Side-chain replacements in an antibody Fv against a disulfide oxidoreductase

The surface covered by the antibody ran across helices of the target, a disulfide oxidoreductase, and over a loop bearing two cysteines. It offered a mixture of hydrophobic side chains, tyrosines, arginines and exposed backbone.

Target sequence: MDQVTRDMTIMEVVNKHPQCIRVFYQHGLFCIGCSVAYRETVEQGAAAHGIEVEQLMRELNQAAGDKPGS

Starting Fv: VH: EVKLEESGGGLVQAGGSMKLSCVASGFTFSDYFFNWVRQSPEKGLEWVAEIRSKSDSYATHYAESVKGRFSISRDDSRSTVYLQMNNLRAEDTGIYYCTRALQKGQRTMGYWGQGTSVTVSS VL: DIVLTQSPASLAVSPGQRATISCRPSESAGEDTFTLMNWFQQKPGQPPKLLIYANFLRASGVPARFTGSGSGTDFSLNIHPMEEDDIAMYFCQQEQEGLFTFGGGTKLEIK

Here is the predicted structure of the unmutated complex.
């Protein structure tokens, strides 16, 4: 069951699924107040960094299934 | 191995100026954001200034306590970060650390140098 | 400006027991902002060392006995089991847009 959709903003994803922040960090997509605006959607951030959105979505939804803090 | 080496500290009179340097090695310097953080017994750890990489247009930010007096800069060709400190005050006394971000294009302070001591005498 | 209040200022814990350090921001982040809590360890004569970032992620090489938790205005660092090597100062730090703020520190000792 996909808990993260490509239309969600990066901020929305991290607020709902804090463990996803590791995935965004690994791809350079999360930086508070940086030019990579976490207010962009997941799809927009992927496009801006040349990341295949389907791969990112799989990683995010896998992380969203993990318990916070683990 | 990530290495950060601060220098340029010492004794300076209030109202004076001083320039700190942080020479970096062991990574692609141009990819990373840097900060200066100072520490004193009375104030503890205090963030001073941030400089970002080309990915964020080399943006700079300053703590309110140093705005207008301090200037952070970088020279990517020399792998060096600088802190120009003007109109120094006694409360600027402390150990000044250079920090590199944990990940490229991000802000979390992942690596710290050993620090350089600044003493501002009245 | 946000102030981070750490408590206690000093804590003595027996080896094998749990140490808990609290960090309380004076305000929670607004709806249109996001903040992250980090934790640093500092031993005498050394610079701070990153332990926990992004509220709960352990930095490379940090043992699993260090855990970060919390949200909003109530964050904590837990050390369990406490070891003698953990004697140090501990600082929380909040990342904000264009700003970093440090807590005042907590001294952790062997009881």
């Amino acid at each position: 069951m996909d808990q993260v959709t490509r239309d969600m903003t990066i901020m929305e994803v991290v607020n709902k699924h804090p463990q996803c922040i590791r995935v965004f960090y690994q791809h350079g997509l999360f930086c508070i107040g940086c030019s990579v605006a976490y207010r962009e959607t997941v799809e927009q951030g992927a496009a801006a960094h040349g990341i295949e959105v389907e791969q990112l979505m799989r990683e995010l939804n896998q992380a969203a299934g993990d318990k916070p803090g683990s | 191995e990530v290495k950060l080496e601060e220098s340029g500290g010492g004794l300076v009179q209030a109202g004076g100026s001083m320039k700190l340097s942080c020479v970096a090695s062991g990574f692609t310097f141009s990819d990373y954001f840097f900060n200066w953080v100072r520490q004193s017994p009375e104030k503890g750890l205090e963030w001073v200034a941030e400089i970002r990489s080309k990915s964020d247009s080399y943006a700079t930010h300053y703590a309110e306590s140093v705005k207008g007096r301090f200037s952070i800069s970088r020279d990517d060709s020399r792998s060096t970060v600088y802190l120009q400190m003007n109109n120094l005050r006694a409360e600027d006394t402390g150990i000044y650390y250079c920090t590199r971000a944990l990940q490229k294009g991000q802000r979390t302070m992942g690596y710290w140098g050993q620090g350089t001591s600044v003493t501002v005498s009245s | 400006d946000i102030v981070l209040t750490q408590s206690p200022a000093s804590l003595a814990v027996s080896p094998g027991q749990r140490a808990t350090i609290s960090c309380r921001p004076s305000e929670s982040a607004g709806e249109d902002t996001f903040t992250l809590m980090n934790w640093f360890q500092q031993k005498p004569g050394q610079p701070p060392k990153l332990l926990i970032y992004a509220n709960f992620l352990r930095a490379s090489g940090v043992p699993a006995r260090f855990t970060g938790s919390g949200s909003g205005t109530d964050f904590s660092l837990n050390i369990h089991p406490m070891e003698e090597d953990d004697i140090a100062m501990y600082f929380c730090q909040q990342e904000q847009e264009g700003l970093f703020t440090f807590g005042g520190g907590t001294k952790l000792e062997i009881k």

Every structure and outcome here came from prediction, and binding was never measured. Binder residues carry HC or LC for the heavy or light chain, and residues without a prefix belong to the target. Numbering is sequential along each chain.

At the start, HC F33, HC R52, HC D56 and HC R107 gathered around the target's C31 to S35 stretch. LC F34 and LC L36 lay against F30 and I32, while both chains surrounded Y25. Each mutant was built on the best design so far and compared with it.

Mutant 1 combined HC T108S in CDR-H3 with LC L36S in CDR-L1, and predicted binding was reduced. The threonine had hydrogen-bonded to Y25, and the leucine had rested against I21, Y25, F30 and I32. The mutant could not be placed reliably on the target. A small polar serine probably suited that hydrophobic patch poorly, but the two effects were not separated. Neither replacement was kept.

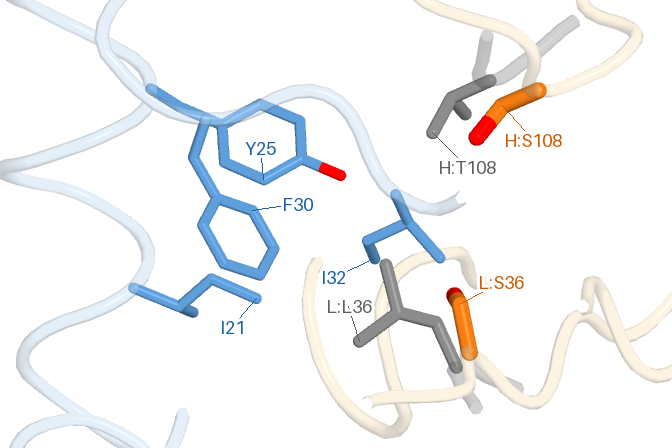
LC L36S and HC T108S near I21, Y25, F30 and I32, with old side chains in gray, new ones in orange and target residues in blue. These views use one predicted model apiece and draw its polar contacts as dashes; the description keeps to bonds found in a majority of the models.

Mutant 2, HC R52K in CDR-H2 with LC T33N in CDR-L1, left predicted binding essentially unchanged. Lysine preserved the arginine's hydrogen bond to the G33 backbone, though not its contact with C34. The threonine had only grazed M11 and Y38, and asparagine made no lasting contact. Either basic residue seemed adequate as a backbone donor, and the starting design stayed in place.

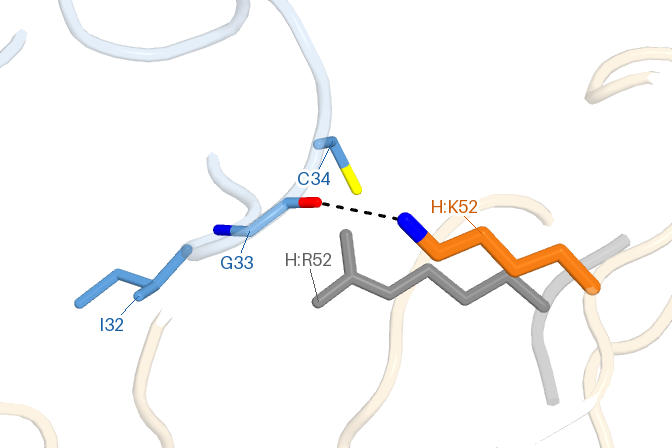
HC R52K beside target I32, G33 and C34.

With LC L36V alone, in mutant 3, computed binding went up. Valine retained the leucine's contacts with F30 and I32 and gave up those with I21 and Y25. Nearby, LC F34 reached I21 and left Y38, while HC T108 lost its bond to Y25. A shorter side chain that was still hydrophobic may have let CDR-L1 settle more comfortably. The valine was carried forward.

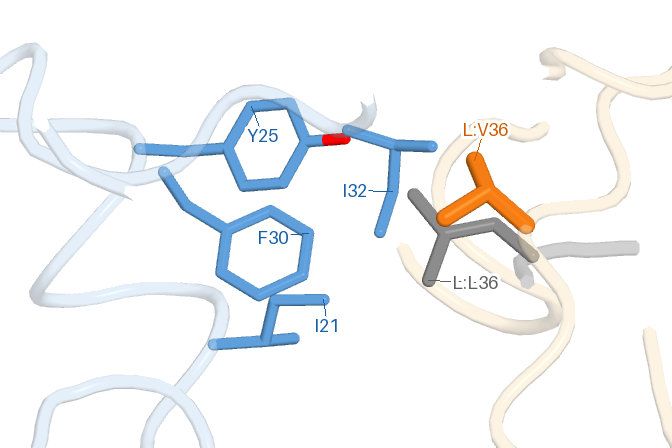
LC L36V with target I21, Y25, F30 and I32.

Mutant 4 carried HC D56Q in CDR-H2 and performed about the same in silico. In this comparison the aspartate only brushed C34, and glutamine brushed C34 and S35. Such light contact may explain why length and charge mattered little. Aspartate was retained.

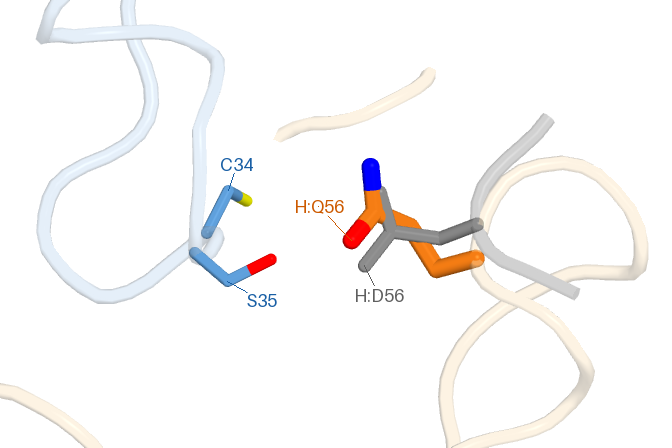
HC D56Q next to target C34 and S35.

HC S55A, mutant 5, made no appreciable difference to computed binding. Neither serine nor alanine engaged the target consistently from this CDR-H2 position, so the hydroxyl apparently had little to contribute. The replacement was not adopted.

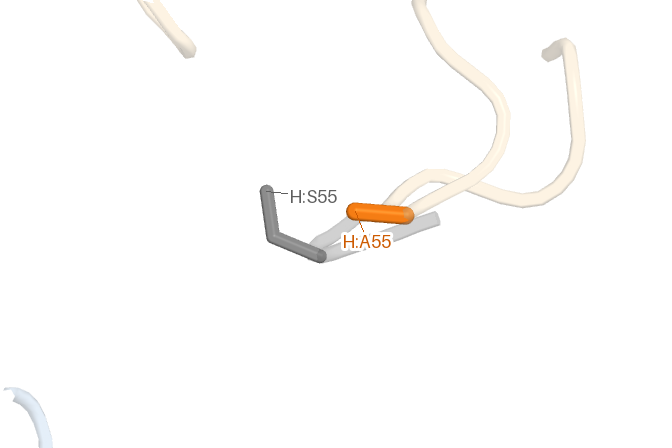
HC S55A, with no target residue near enough to be drawn.

Mutant 6 introduced LC F56D in CDR-L2, which was predicted to boost binding. Phenylalanine had leaned on P18 and G69, whereas aspartate formed a salt bridge with R22. Elsewhere HC Q103 gained contact with G28, the HC K104 backbone bonded to H49 and LC V36 reached Y25, although some packing was lost, including LC F34 against F30. Pairing a carboxylate with the arginine was the likely benefit. This became the best design so far.

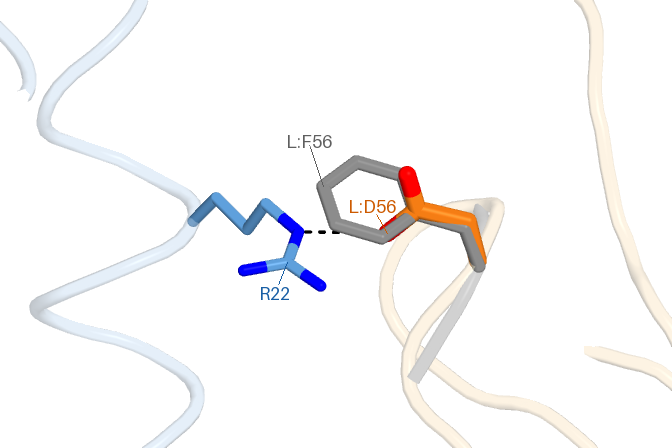
LC F56D and target R22, with the old binder overlaid on the new pose.

In mutant 7, HC Q103W and HC R107M, both in CDR-H3, sharply reduced predicted binding. The glutamine had hydrogen-bonded to the backbone of Y25, Q26 and G28. The arginine had bonded to the I32 backbone while lying along C31 and C34. No dependable complex emerged, plausibly because these largely nonpolar side chains could not reproduce the backbone bonds. Both were discarded.

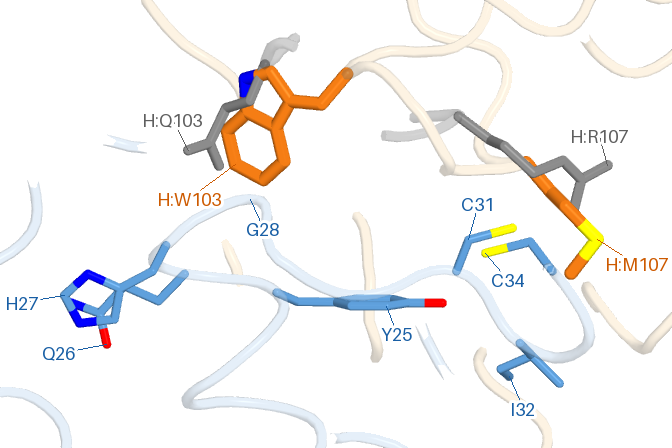
HC Q103W and HC R107M with target Y25 to G28, C31, I32 and C34.

Mutant 8 paired LC L57Y in CDR-L2 with LC E97T in CDR-L3, and computed binding fell steeply. The leucine had fitted against R22, Y25 and Q26, and the glutamate against G33. The mutant's placement was too uncertain to read contacts from. Tyrosine may have crowded the helix, or threonine may have fallen short of the loop. The pair was dropped.

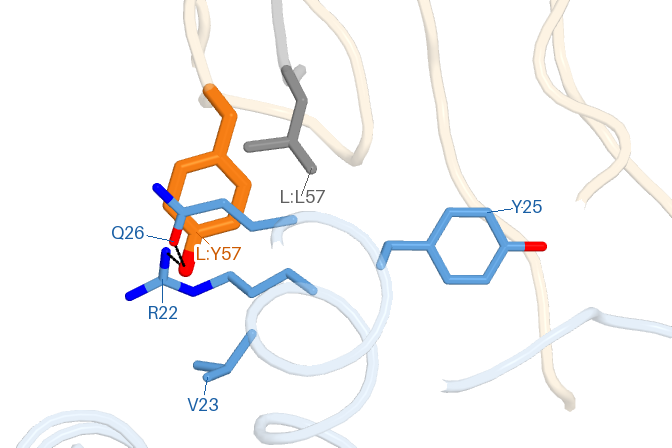
LC L57Y beside target R22, V23, Y25 and Q26.

Mutant 9, LC D56F with LC L57I, underperformed in silico. The restored phenylalanine traded the R22 salt bridge for contact with P18, Q19 and I21, and isoleucine held R22 but lost Y25 and Q26. CDR-H3 also lost hydrogen bonds to the Y25 backbone and H49. The result fitted a useful role for the salt bridge, though isoleucine may have shared the cost. Neither was kept.

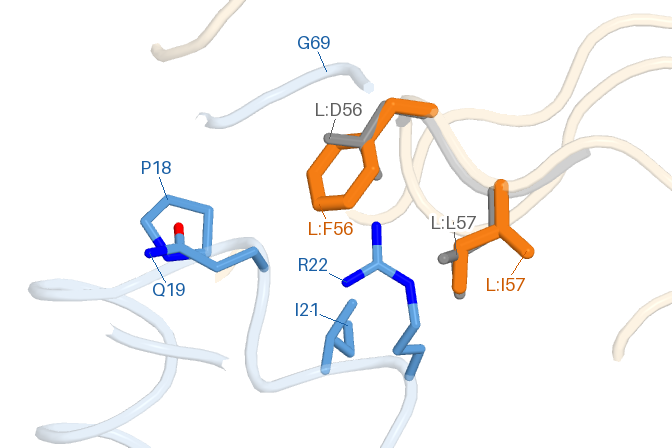
LC D56F and LC L57I near target P18, Q19, I21 and R22, with the old binder overlaid on the new pose.

For mutant 10, HC F33I in CDR-H1 was joined with HC Q103Y, and the pair was expected to reduce affinity greatly. The phenylalanine had made only glancing contact with C31 and C34, while the glutamine had supplied backbone hydrogen bonds. The model found no trustworthy arrangement. As in mutant 7, an aromatic ring at HC 103 was a suspect, though never tested alone. The mutant was set aside.

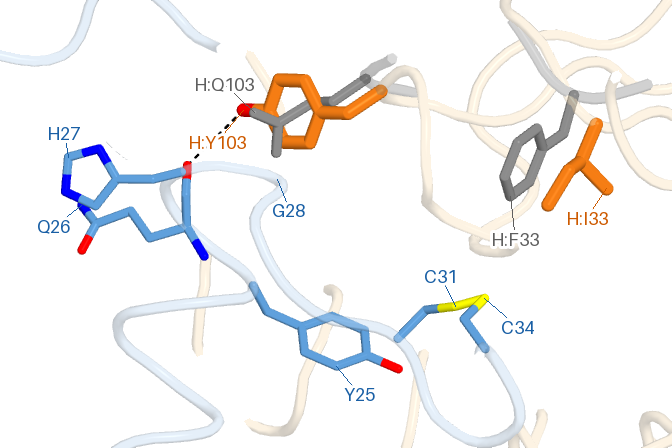
HC Q103Y and HC F33I with target Y25 to G28, C31 and C34.

Mutant 11 carried LC D32E in CDR-L1 and LC D56N, and computed binding went down. LC D32 had by then no regular partner, and the longer glutamate reached R39 to form a salt bridge. The neutral asparagine, however, lost the bridge to R22 and merely skimmed P18. The new ion pair apparently did not make up for the old one, and neither replacement was retained.

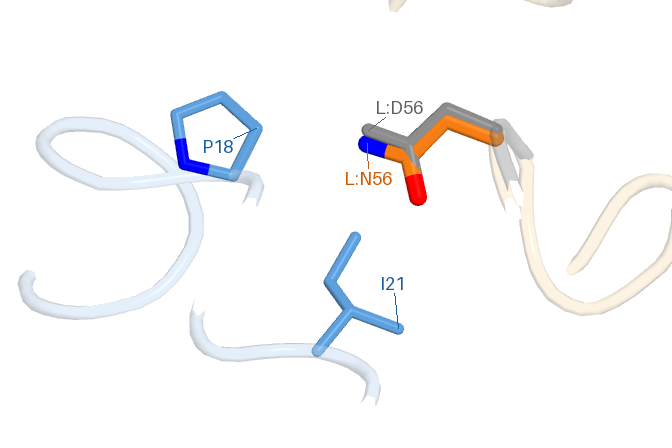
LC D56N near target P18 and I21, with the old binder overlaid on the new pose.

Mutant 12 isolated LC D56N, which was predicted to diminish binding severely. Asparagine resembles aspartate in size but lacks the charge that had paired with R22, and no reliable pose was obtained. This pointed to charge as the important feature, and suggested that LC D32E had softened the loss in mutant 11. Aspartate stayed.

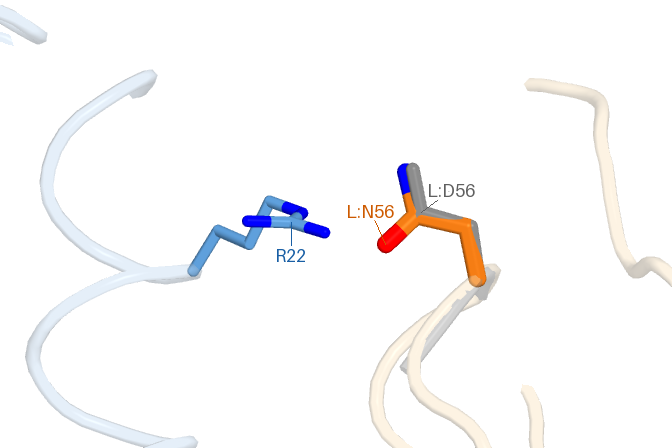
LC D56N and target R22, with the mutant overlaid on the earlier design's pose.

Mutant 13 combined LC D32E with LC D56L, and predicted binding was reduced. Glutamate again bridged to R39, while leucine lay against P18 instead of R22. The binder shifted, losing hydrogen bonds from HC D56 to S35 and from HC Q103 to the Y25 backbone. Hydrophobic contact again seemed a poor substitute for the R22 salt bridge, and the pair was not carried forward.

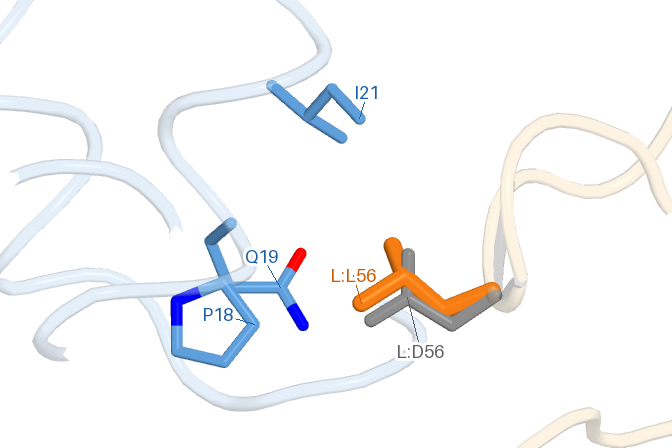
LC D56L near target P18, Q19 and I21, with the old binder overlaid on the new pose.

Mutant 14, HC S57N in CDR-H2 with LC F34L in CDR-L1, outperformed the best design so far in silico. Neither residue at HC 57 held a contact with the target. The phenylalanine had come to rest only on I21, whereas leucine nestled against V14, F30 and I32. HC F33 and HC D56 gained contact with C34, though the bond from HC K104 to H49 disappeared. The flexible leucine plausibly fitted the hydrophobic patch better, but its effect was not isolated. Both replacements were kept.

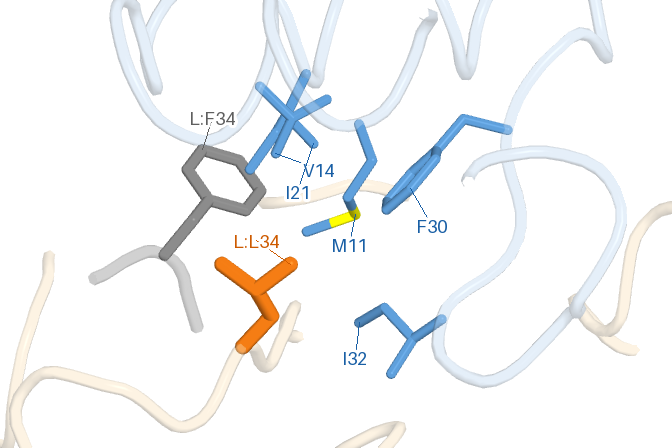
LC F34L among target V14, I21, F30 and I32, with the old binder overlaid on the new pose.

In mutant 15, HC Q103K and HC Q106L in CDR-H3 were together expected to enhance affinity. Lysine kept the backbone bond to Q26, gave up those to Y25 and G28, and lay along Q26 and G28. Leucine exchanged a bond to the Y25 backbone for packing against Y25 and G28. Added nonpolar contact, with a donor still present at HC 103, may have outweighed the lost bonds. Both entered the best design so far.

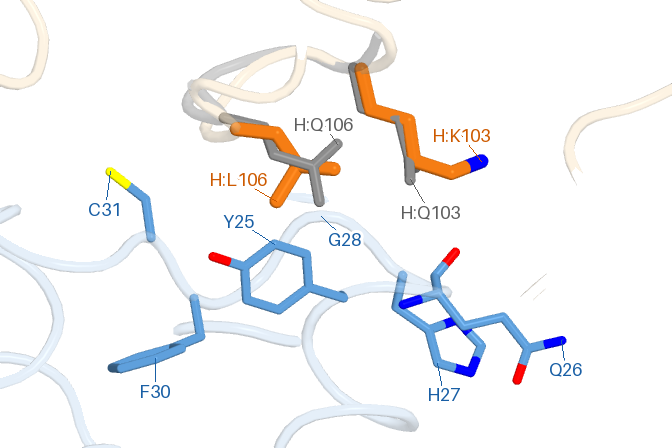
HC Q103K and HC Q106L with target Y25 to G28, F30 and C31.

Mutant 16 brought HC D56Y and LC L34R, and computed binding dropped a long way. Tyrosine touched C34 and V36 but lacked the aspartate's hydrogen bonds to S35. Arginine contacted V14 and I21, leaving F30 and I32. Since glutamine had been tolerated at HC 56, a charge in the hydrophobic patch seemed the likelier problem, although tyrosine's bulk could not be excluded. Both were rejected.

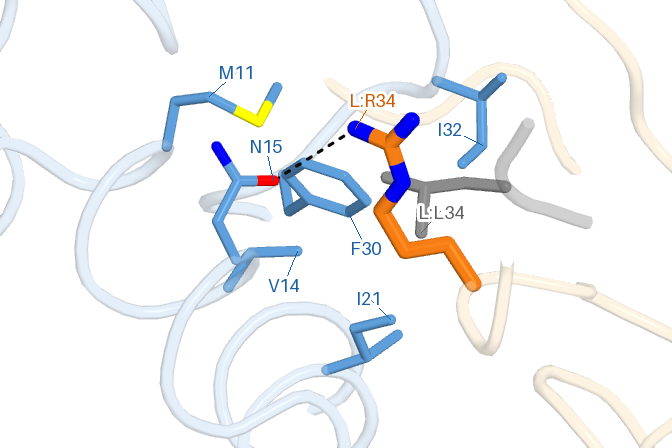
LC L34R among target V14, I21, F30 and I32.

Mutant 17, LC Y53G in the framework with LC L57I, underperformed by a wide margin in silico. The tyrosine had pressed against Y25, which glycine scarcely reached. Isoleucine kept R22 and exchanged Q26 for Y25. Target Y25 also lost its contact with LC V36 and its hydrogen bond with LC E95, while gaining one with HC T108. Removing the ring probably loosened the enclosure around Y25, though isoleucine may have contributed. Neither was kept.

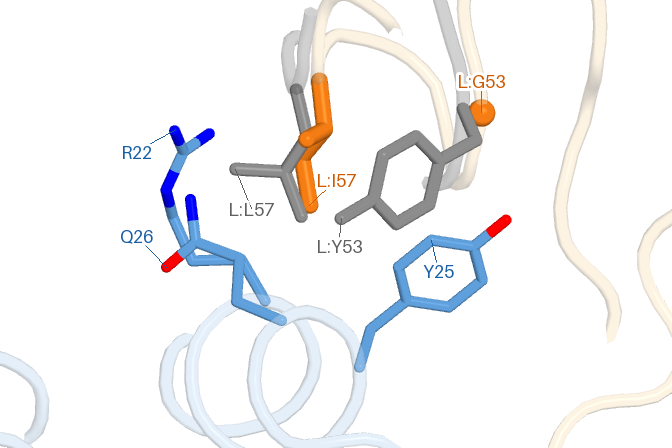
LC L57I and LC Y53G beside target R22, Y25 and Q26.

With LC E95M in CDR-L3, mutant 18, predicted binding was greatly reduced. The glutamate had hydrogen-bonded to Y25, and the mutant gave no credible complex. Methionine is a poor acceptor for a tyrosine hydroxyl, so loss of that bond was a reasonable explanation. Glutamate was retained.

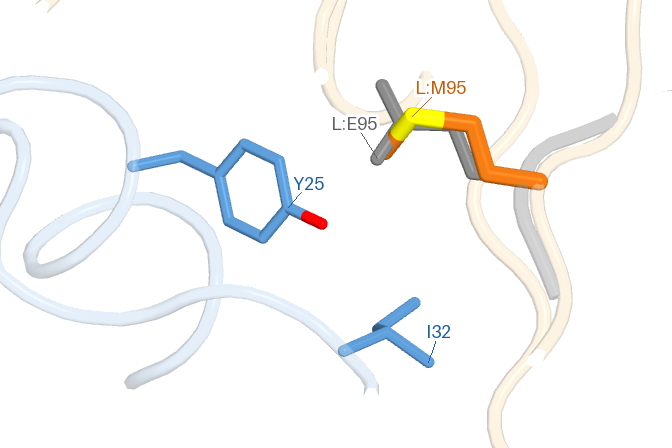
LC E95M near target Y25 and I32, with the mutant overlaid on the earlier design's pose.

The best design overall was mutant 15, carrying HC S57N, HC Q103K, HC Q106L, LC F34L, LC L36V and LC F56D. It far outperformed the starting Fv in silico, and its interface was modelled with confidence.

Final Fv: VH: EVKLEESGGGLVQAGGSMKLSCVASGFTFSDYFFNWVRQSPEKGLEWVAEIRSKSDNYATHYAESVKGRFSISRDDSRSTVYLQMNNLRAEDTGIYYCTRALKKGLRTMGYWGQGTSVTVSS VL: DIVLTQSPASLAVSPGQRATISCRPSESAGEDTLTVMNWFQQKPGQPPKLLIYANDLRASGVPARFTGSGSGTDFSLNIHPMEEDDIAMYFCQQEQEGLFTFGGGTKLEIK

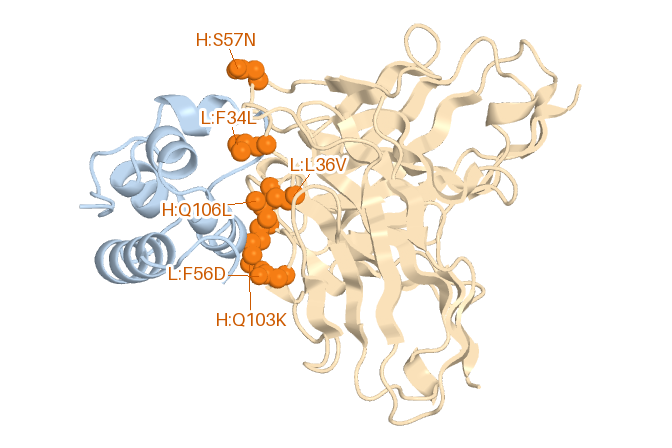
The final complex, with the target in pale blue, the binder in pale orange and side chains that differ from the start as orange spheres.

Taken together, the predictions favored modest aliphatic side chains at LC 34 and LC 36 over the V14, F30 and I32 patch, and a negative charge at LC 56 facing R22, flanked by LC L57. Around Y25 they favored the ring of LC Y53, a hydrogen-bond acceptor at LC E95 and leucine at HC 106. The exposed target backbone was best served by long donors, with HC K103 at Q26, HC R107 at I32 and a basic residue at HC 52 for G33, while HC F33 and HC D56 covered C34. The clearest things to avoid were removing the carboxylate at LC 56 or at LC 95. On the weaker evidence of paired replacements, the predictions also disfavored polar or charged residues in the hydrophobic patch, aromatic rings at HC 103, methionine at HC 107 and loss of the ring at LC 53.